# Designing an antibody Fv against a cupredoxin domain-containing protein

The target is a cupredoxin domain-containing protein from Micrococcaceae.

Target sequence: MRLSNRVLAAAAAGLLTGLAGCGSPGGGAAPQPTSSGSSSVAQDSSGSATVTISGFAYQVPASVKPGATVTVVNKDSAPHTVTAKDKGGFDVEVDAGKTATFTAPAEAGEYGIICTFHPKMSGTLVVK

Starting Fv, numbered sequentially along each chain: VH: QVQLVQSGAEVKKPGASVKVSCKAFGYTFTDYAIHWVRQAPGQGLEWVGWILIYIDVARYAQKFQGRVTMTRDTSISTAYMELSRLRSDDTAVYYCARTYLSDDFPFDSWGQGTMVTVSS VL: DIQMTQSPSSVSASVGDRVTIACQASQYIDDDLNWYQQRPGKAPQLLIYAASTLQSGVPSRFSGSGSGTDFTLTINSLQPEDFATYYCQQSYDIPWTFGGGTKLEIK

Modelled complex:
């Protein structure tokens, strides 16, 4: 079975396998990422809905509010898009190392995301 | 039973435009993307671009940017490719092909091809 | 753009032979590699996707292998209908580029 997200080069051993049985955390052998000092405090202080792109993968917030302004931060050296796979009407290109914004759908629901440059990059935007 | 049926051959002069159609049968048109691929006589295959049918979003190979437009009409399950400012090296068979929006993205069904000849 | 290099560019073989065609990507493409067969005057047809998965209806004498940058299509026990041109194609990054093709001719 093939995962929708790519295995990063840092996981050279091909650790990421099955979605339902994915036993390795993201950085699998990573040091204790449990502390809020890692990232959660910074996220709380930002207050904005943010999609981060890193390693050809979307890091999508658990949810966003209807009609929210969503900031896309591209940490990769390649350009990417955040494009609605079917419903949702959003399509934003974000150049390498840059940011962009789009407006979240006005209707609550789950919205598929695809990169139109790298179609195996996919995610889900939850609007509630 | 899945079938992509393309419009007939075209003969054009340099500087003109051509619009090729690709009508889909036997599947839900909006669940797929349509690619356009060309093949010059005696040559290999060259990707021109694709269009996500549902959202109506297209991306093109850089060499065609500014000369190609990909559109669709979901009411008649038809995709289109229009290529402008034609020149003799645009002479090729133009294929449409579909791809399911999944992890694999193979071109799993192809149209029969449309010969476009550009000559003065 | 990702360059796809196919070798050999042509091969002559007899019915019953085993043929191997190589495809190399200029950068890492995971297993995002497809193989197509094109008979003269016809549109290409999908044989293999995801490097090694046979498309429905494709005979089991076709097989694919590889990942990363190096990929192989193998045809065991060639049949008369297998004489065609074969293309690899990467689906990792646009533009979705093809190899230059391998023409398989009857000897």
């Amino acid at each position: 079975m093939r995962l929708s997200n790519r295995v990063l080069a840092a996981a050279a051993a091909g650790l990421l396998t099955g979605l339902a049985g994915c036993g390795s955390p993201g950085g699998g052998a990573a040091p204790q990422p449990t502390s809020s000092g890692s990232s959660s405090v910074a996220q709380d202080s930002s207050g904005s809905a943010t999609v981060t792109i890193s390693g050809f993968a979307y890091q999508v917030p658990a949810s966003v509010k209807p009609g929210a302004t969503v900031t896309v931060v591209n940490k990769d050296s390649a350009p990417h898009t955040v494009t609605a796979k079917d419903k949702g009407g959003f399509d934003v290109e974000v150049d390498a190392g840059k940011t962009a914004t789009f407006t979240a759908p006005a209707e609550a629901g789950e919205y598929g995301i695809i990169c139109t440059f790298h179609p195996k990059m996919s995610g889900t935007l939850v609007v509630k | 039973q899945v079938q992509l049926v393309q419009s007939g051959a075209e003969v054009k002069k340099p500087g003109a435009s051509v619009k090729v159609s690709c009508k889909a049968f036997g599947y839900t048109f909006t669940d797929y993307a349509i690619h356009w691929v060309r093949q010059a006589p005696g040559q290999g295959l060259e990707w021109v671009g694709w269009i996500l049918i549902y959202i109506d979003v297209a991306r093109y190979a850089q060499k065609f940017q500014g000369r190609v437009t990909m559109t669709r009409d979901t009411s008649i399950s038809t995709a289109y490719m229009e290529l402008s400012r034609l020149r003799s090296d645009d002479t090729a068979v133009y294929y449409c092909a579909r791809t399911y929006l999944s992890d694999d993205f193979p071109f799993d069904s192809w149209g029969q091809g449309t010969m476009v000849t550009v000559s003065s | 753009d990702i360059q796809m290099t196919q070798s050999p560019s042509s091969v002559s073989a007899s019915v019953g032979d085993r043929v191997t065609i190589a495809c190399q990507a200029s950068q890492y493409i995971d297993d995002d590699l497809n193989w197509y067969q094109q008979r003269p005057g016809k549109a290409p047809q999908l044989l293999i996707y995801a490097a090694s998965t046979l498309q429905s209806g494709v005979p089991s004498r076709f097989s694919g292998s590889g990942s990363g940058t190096d990929f192989t299509l193998t045809i065991n026990s060639l049949q008369p209908e297998d004489f065609a041109t074969y293309y690899c194609q990467q689906s990792y990054d646009i533009p979705w580029t093809f190899g230059g093709g391998t023409k398989l001719e009857i000897k």

Every structure and binding effect described here is a computational prediction rather than a measurement.

## Around CDR-H2 and CDR-H3

Design 1. Does the heavy V57Q/light A50Q variant hold on to the target more tightly?

Result: Seemingly not; its predicted grip loosens greatly. In the parent, heavy V57 in CDR-H2 rests against target D91, while light A50 in CDR-L2 has no stable contact. The variant cannot be placed reliably on the target, so its contacts are unknown. A longer, polar glutamine may fit poorly where valine sat, but either replacement could be responsible. The starting Fv remains the parent.

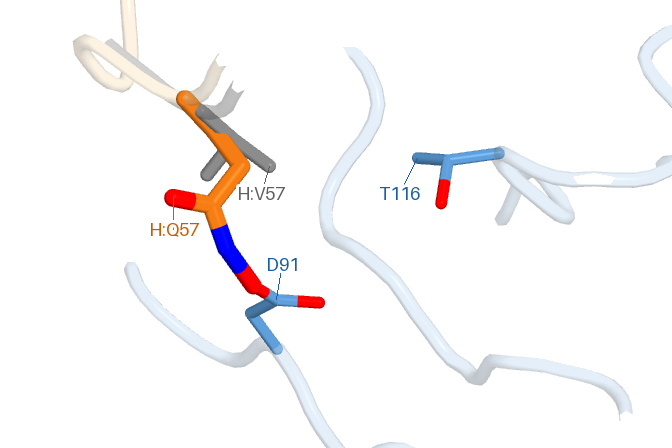
Heavy V57Q, with the old side chain gray, the new one orange, and target D91 and T116 blue. Throughout, dashed lines are the polar contacts of just the one model drawn; the description keeps to bonds found in a majority of the models.

Design 2. Does heavy I53M make the Fv bind the target better?

Result: No, it is predicted to bind worse. Neither side chain at this CDR-H2 position steadily touches the target, but nearby heavy I55 loses its contact with target A84. The branched isoleucine may support the loop's shape better than flexible methionine does. The parent keeps it.

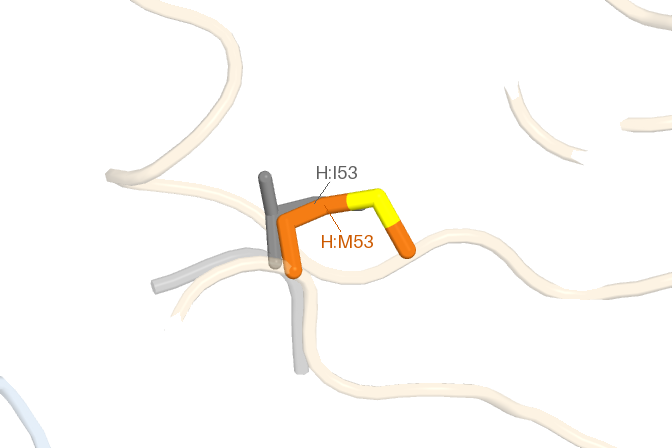
Heavy I53M, with no target residue near enough to show.

Design 3. Does heavy F105L/light D31N improve complementarity at the interface?

Result: No, modelled binding worsens. Heavy F105 in CDR-H3 lies against target I114, P119 and K120, whereas leucine reaches only P119. Light residue 31 in CDR-L1 just grazes target K120 before and after, and heavy V57 gains a contact with target T83. Losing the broad aromatic ring is the likelier cause, although the replacements are not separated here. Neither is kept.

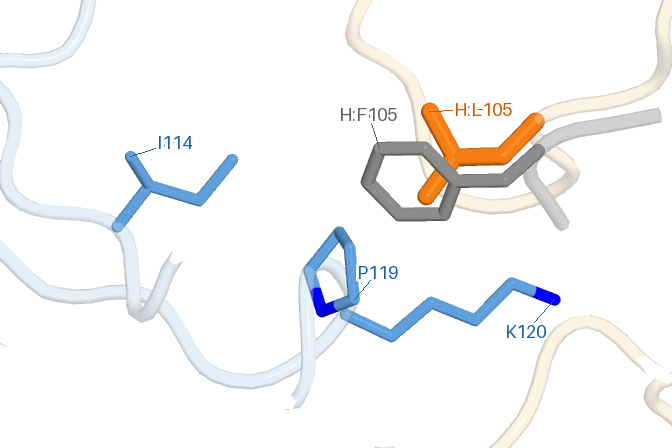
Heavy F105L beside target I114, P119 and K120.

Design 4. Does heavy D103G leave the Fv's affinity intact?

Result: No, predicted affinity actually increases. This CDR-H3 position only brushes target K120 as either aspartate or glycine, so the contacts do not explain the gain. Glycine may allow a more comfortable loop conformation, or remove a charge that has no close partner. This design becomes the parent.

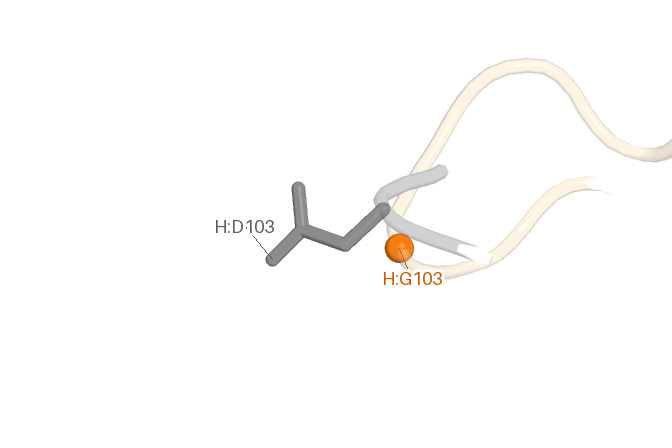
Heavy D103G, with no target residue within drawing range.

Design 5. Does the heavy F105I variant grip the target more tightly?

Result: Seemingly not; its computed grip weakens. Isoleucine maintains none of phenylalanine's contacts with target I114, P119 and K120. The Fv also shifts, and heavy L52 comes away from target T116. Together with the leucine variant, this suggests that hydrophobicity alone is insufficient and that the patch suits a wide, flat ring. The parent retains phenylalanine.

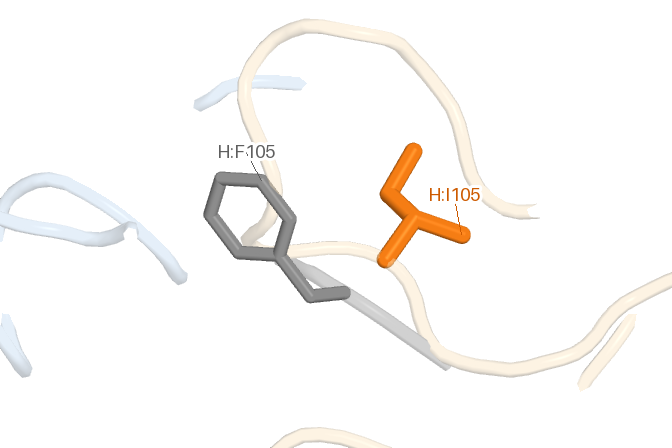
Heavy F105I, with no target residue close enough to appear.

## CDR-L3 and the heavy-chain loops

Design 6. Does heavy D56G/light D93E make the Fv bind better?

Result: Yes, predicted binding goes up. Heavy residue 56 in CDR-H2 has no lasting target contact in either form. In CDR-L3, light E93 touches and hydrogen-bonds to target H118, just as aspartate did, while the pose shifts. Glutamate's extra reach might ease that bond's geometry, or glycine might relax CDR-H2, but neither can be credited alone. Both join heavy D103G in the new parent.

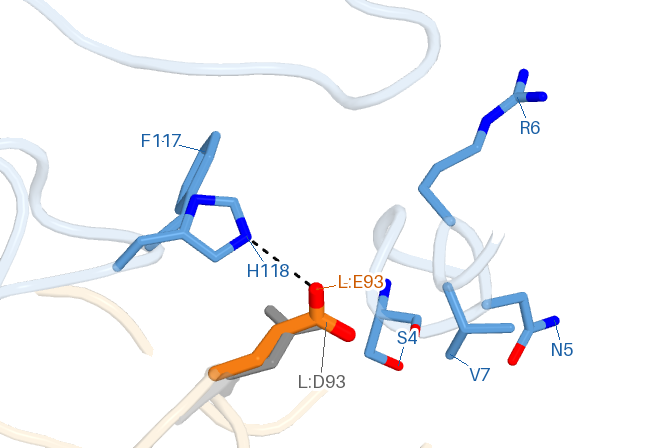
Light D93E with target H118, F117 and the stretch from S4 to V7.

Design 7. Does heavy D104Y/light E93D improve the fit with the target?

Result: No, computed binding worsens. Heavy D104 in CDR-H3 forms a salt bridge with target K120, whereas uncharged tyrosine merely skims target R2 and K120. Light residue 93, returned to aspartate, keeps its hydrogen bond and packing with target H118, and the Fv moves. The lost charge pair is a plausible cause, though the shorter light-chain acid may contribute. The parent keeps heavy D104 and light E93.

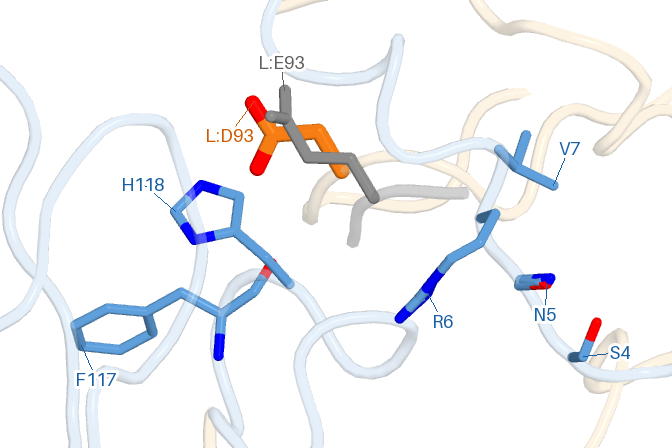
Light E93D near target R6, F117 and H118.

Design 8. Does heavy D31N leave affinity intact?

Result: Yes, predicted affinity is about the same. This CDR-H1 residue has no steady partner on the target as an acid or as an amide, so its charge appears to matter little. The pose shifts and heavy L101 regains a backbone hydrogen bond to target K85, seen in the starting Fv, without evident benefit. The parent is unchanged.

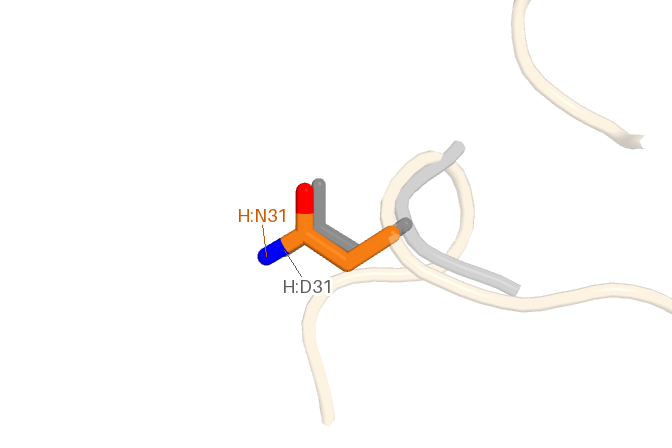
Heavy D31N, with no target residue near enough to draw.

Design 9. Does the heavy R59S variant hold the target more firmly?

Result: Seemingly not; its modelled hold loosens. Heavy R59 in CDR-H2 forms a salt bridge with target D91, hydrogen-bonds to target T116, and lies along T116 and F117. Serine, in a shifted pose, preserves only the hydrogen bond. The site apparently rewards arginine's positive charge and long reach, which a small hydroxyl side chain cannot supply. Arginine stays.

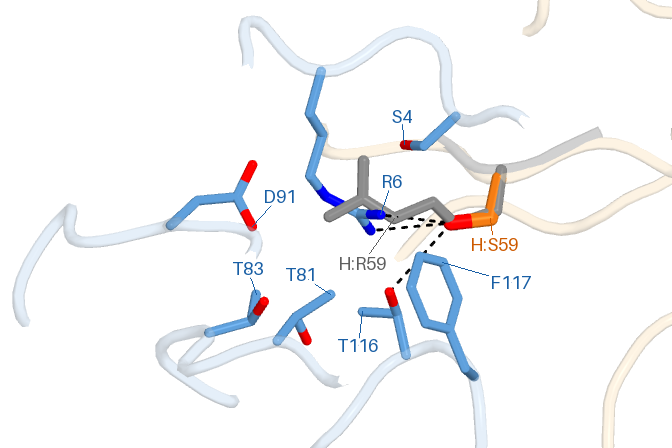
Heavy R59S among target residues including T83, D91, T116 and F117.

## The light-chain loops

Design 10. Does light D30Q make the Fv a better binder?

Result: No, predicted binding stays about the same. Neither aspartate nor glutamine at this CDR-L1 position engages the target consistently, which may explain the tolerance. Again the pose moves and the backbone hydrogen bond from heavy L101 to target K85 appears. The replacement is not carried forward.

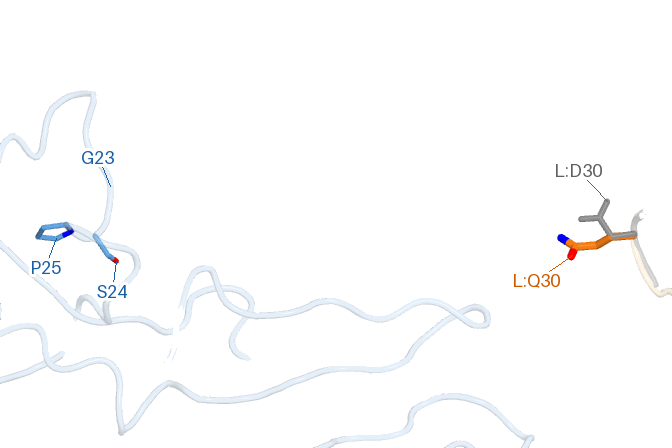
Light D30Q with target G23, S24 and P25.

Design 11. Does light W96F improve complementarity with the target?

Result: Yes, modelled binding improves. Both rings at this CDR-L3 position sit against target P119, and aromatic faces generally pair well with proline. The smaller phenylalanine may let the Fv settle more snugly, consistent with the shift in pose. Heavy L101 also recovers its backbone hydrogen bond to target K85, but that brings no gain in designs 8 and 10, so it is unlikely to be the whole explanation. This design becomes the parent.

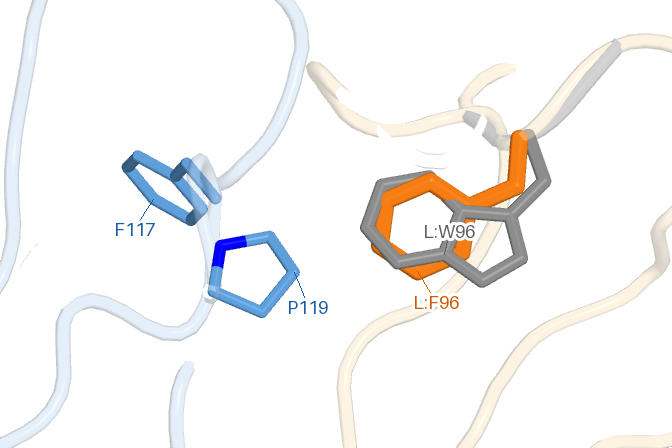
Light W96F beside target F117 and P119.

Design 12. Does light Y28K preserve the Fv's affinity?

Result: Yes, computed affinity is essentially intact. Exchanging an aromatic ring for a flexible, positive side chain is a substantial chemical change, but neither makes a stable target contact from this part of CDR-L1. The parent keeps tyrosine.

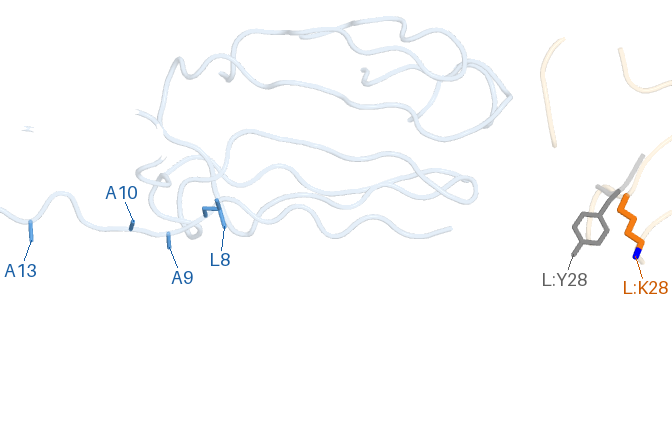
Light Y28K with target L8, A9, A10 and A13.

## The CDR-H2 surface

Design 13. Does the heavy V57L variant cling to the target more tightly?

Result: Seemingly not; its predicted grip slackens. Heavy V57 now touches both target T83 and D91, which lie in strands. Leucine retains only D91, and heavy I55 loses target A84. Compact, beta-branched valine probably fits this surface better than a longer side chain, a reading that also agrees with the glutamine in design 1. Valine stays.

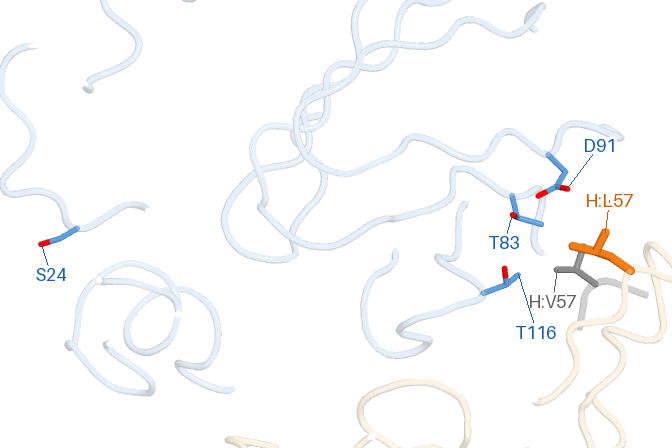
Heavy V57L with target S24, T83, D91 and T116.

Design 14. Does heavy Y54R help the Fv bind the target?

Result: No, it is expected to bind worse. Heavy Y54 leans on target loop residues D86 and K87. Arginine still touches D86 and adds a salt bridge to it, but gives up K87. As the pose shifts, heavy I55 trades target G89 for D86, and heavy L101 loses its packing against target K85. The new charge pair apparently fails to repay the disturbed packing, and target K85 and K87 may repel another positive charge. The parent stands.

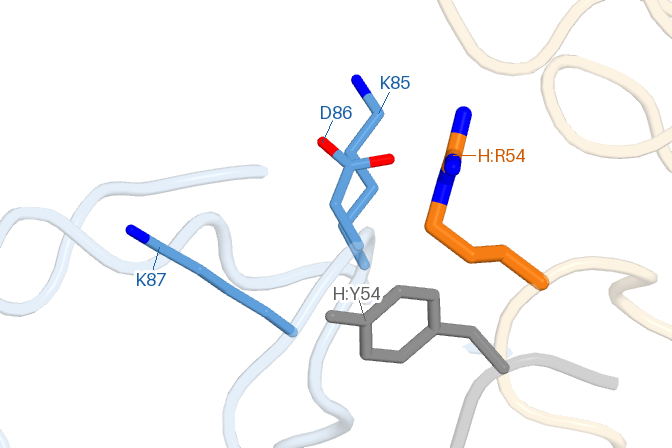
Heavy Y54R beside target K85, D86 and K87.

## The whole interface

The best Fv is design 11, which carries heavy D56G/D103G and light D93E/W96F. It is predicted to bind far better than the starting Fv, and its interface is modelled with confidence.

Final sequence: VH: QVQLVQSGAEVKKPGASVKVSCKAFGYTFTDYAIHWVRQAPGQGLEWVGWILIYIGVARYAQKFQGRVTMTRDTSISTAYMELSRLRSDDTAVYYCARTYLSGDFPFDSWGQGTMVTVSS VL: DIQMTQSPSSVSASVGDRVTIACQASQYIDDDLNWYQQRPGKAPQLLIYAASTLQSGVPSRFSGSGSGTDFTLTINSLQPEDFATYYCQQSYEIPFTFGGGTKLEIK

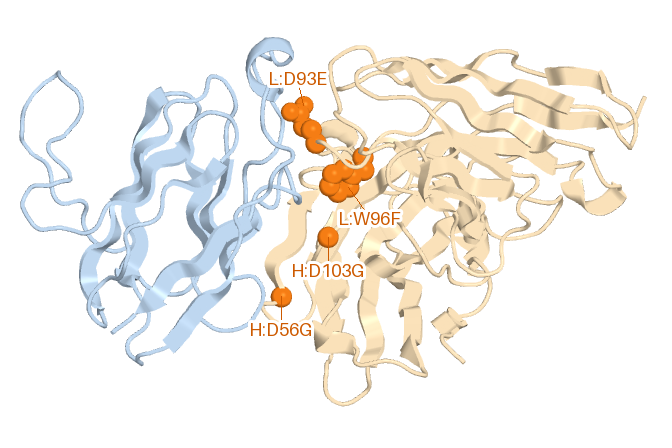
The final complex, with the target pale blue, the Fv pale orange, and the side chains that differ from the start as orange spheres.

Around target residues 114 to 120, the predictions favor aromatic rings flanked by acids. Heavy W50, heavy F105 and light F96 gather around target P119, with phenylalanine preferred over tryptophan at light 96. Heavy D104 and light D32 pair with target K120, while light E93 hydrogen-bonds to target H118. Heavy W50 and the light I94 backbone add hydrogen bonds to the target's main chain at T116 and F117, respectively.

Along target residues 83 to 93, they favor a long positive side chain at heavy 59, which finally pairs with target D91 and E93, a compact valine at heavy 57, and tyrosine at heavy 54. Heavy I55 and L101 add packing, though no alternatives are tested there. Away from the main contacts, glycine is favored at heavy 103 and at least tolerated at heavy 56.

The predictions argue against aliphatic replacements for heavy F105, longer side chains at heavy 57, shortening heavy R59, and trading the packing of heavy Y54 for a salt bridge. Positions without steady contacts are often neutral, but heavy I53M suggests that they can still disturb the neighbors that meet the target.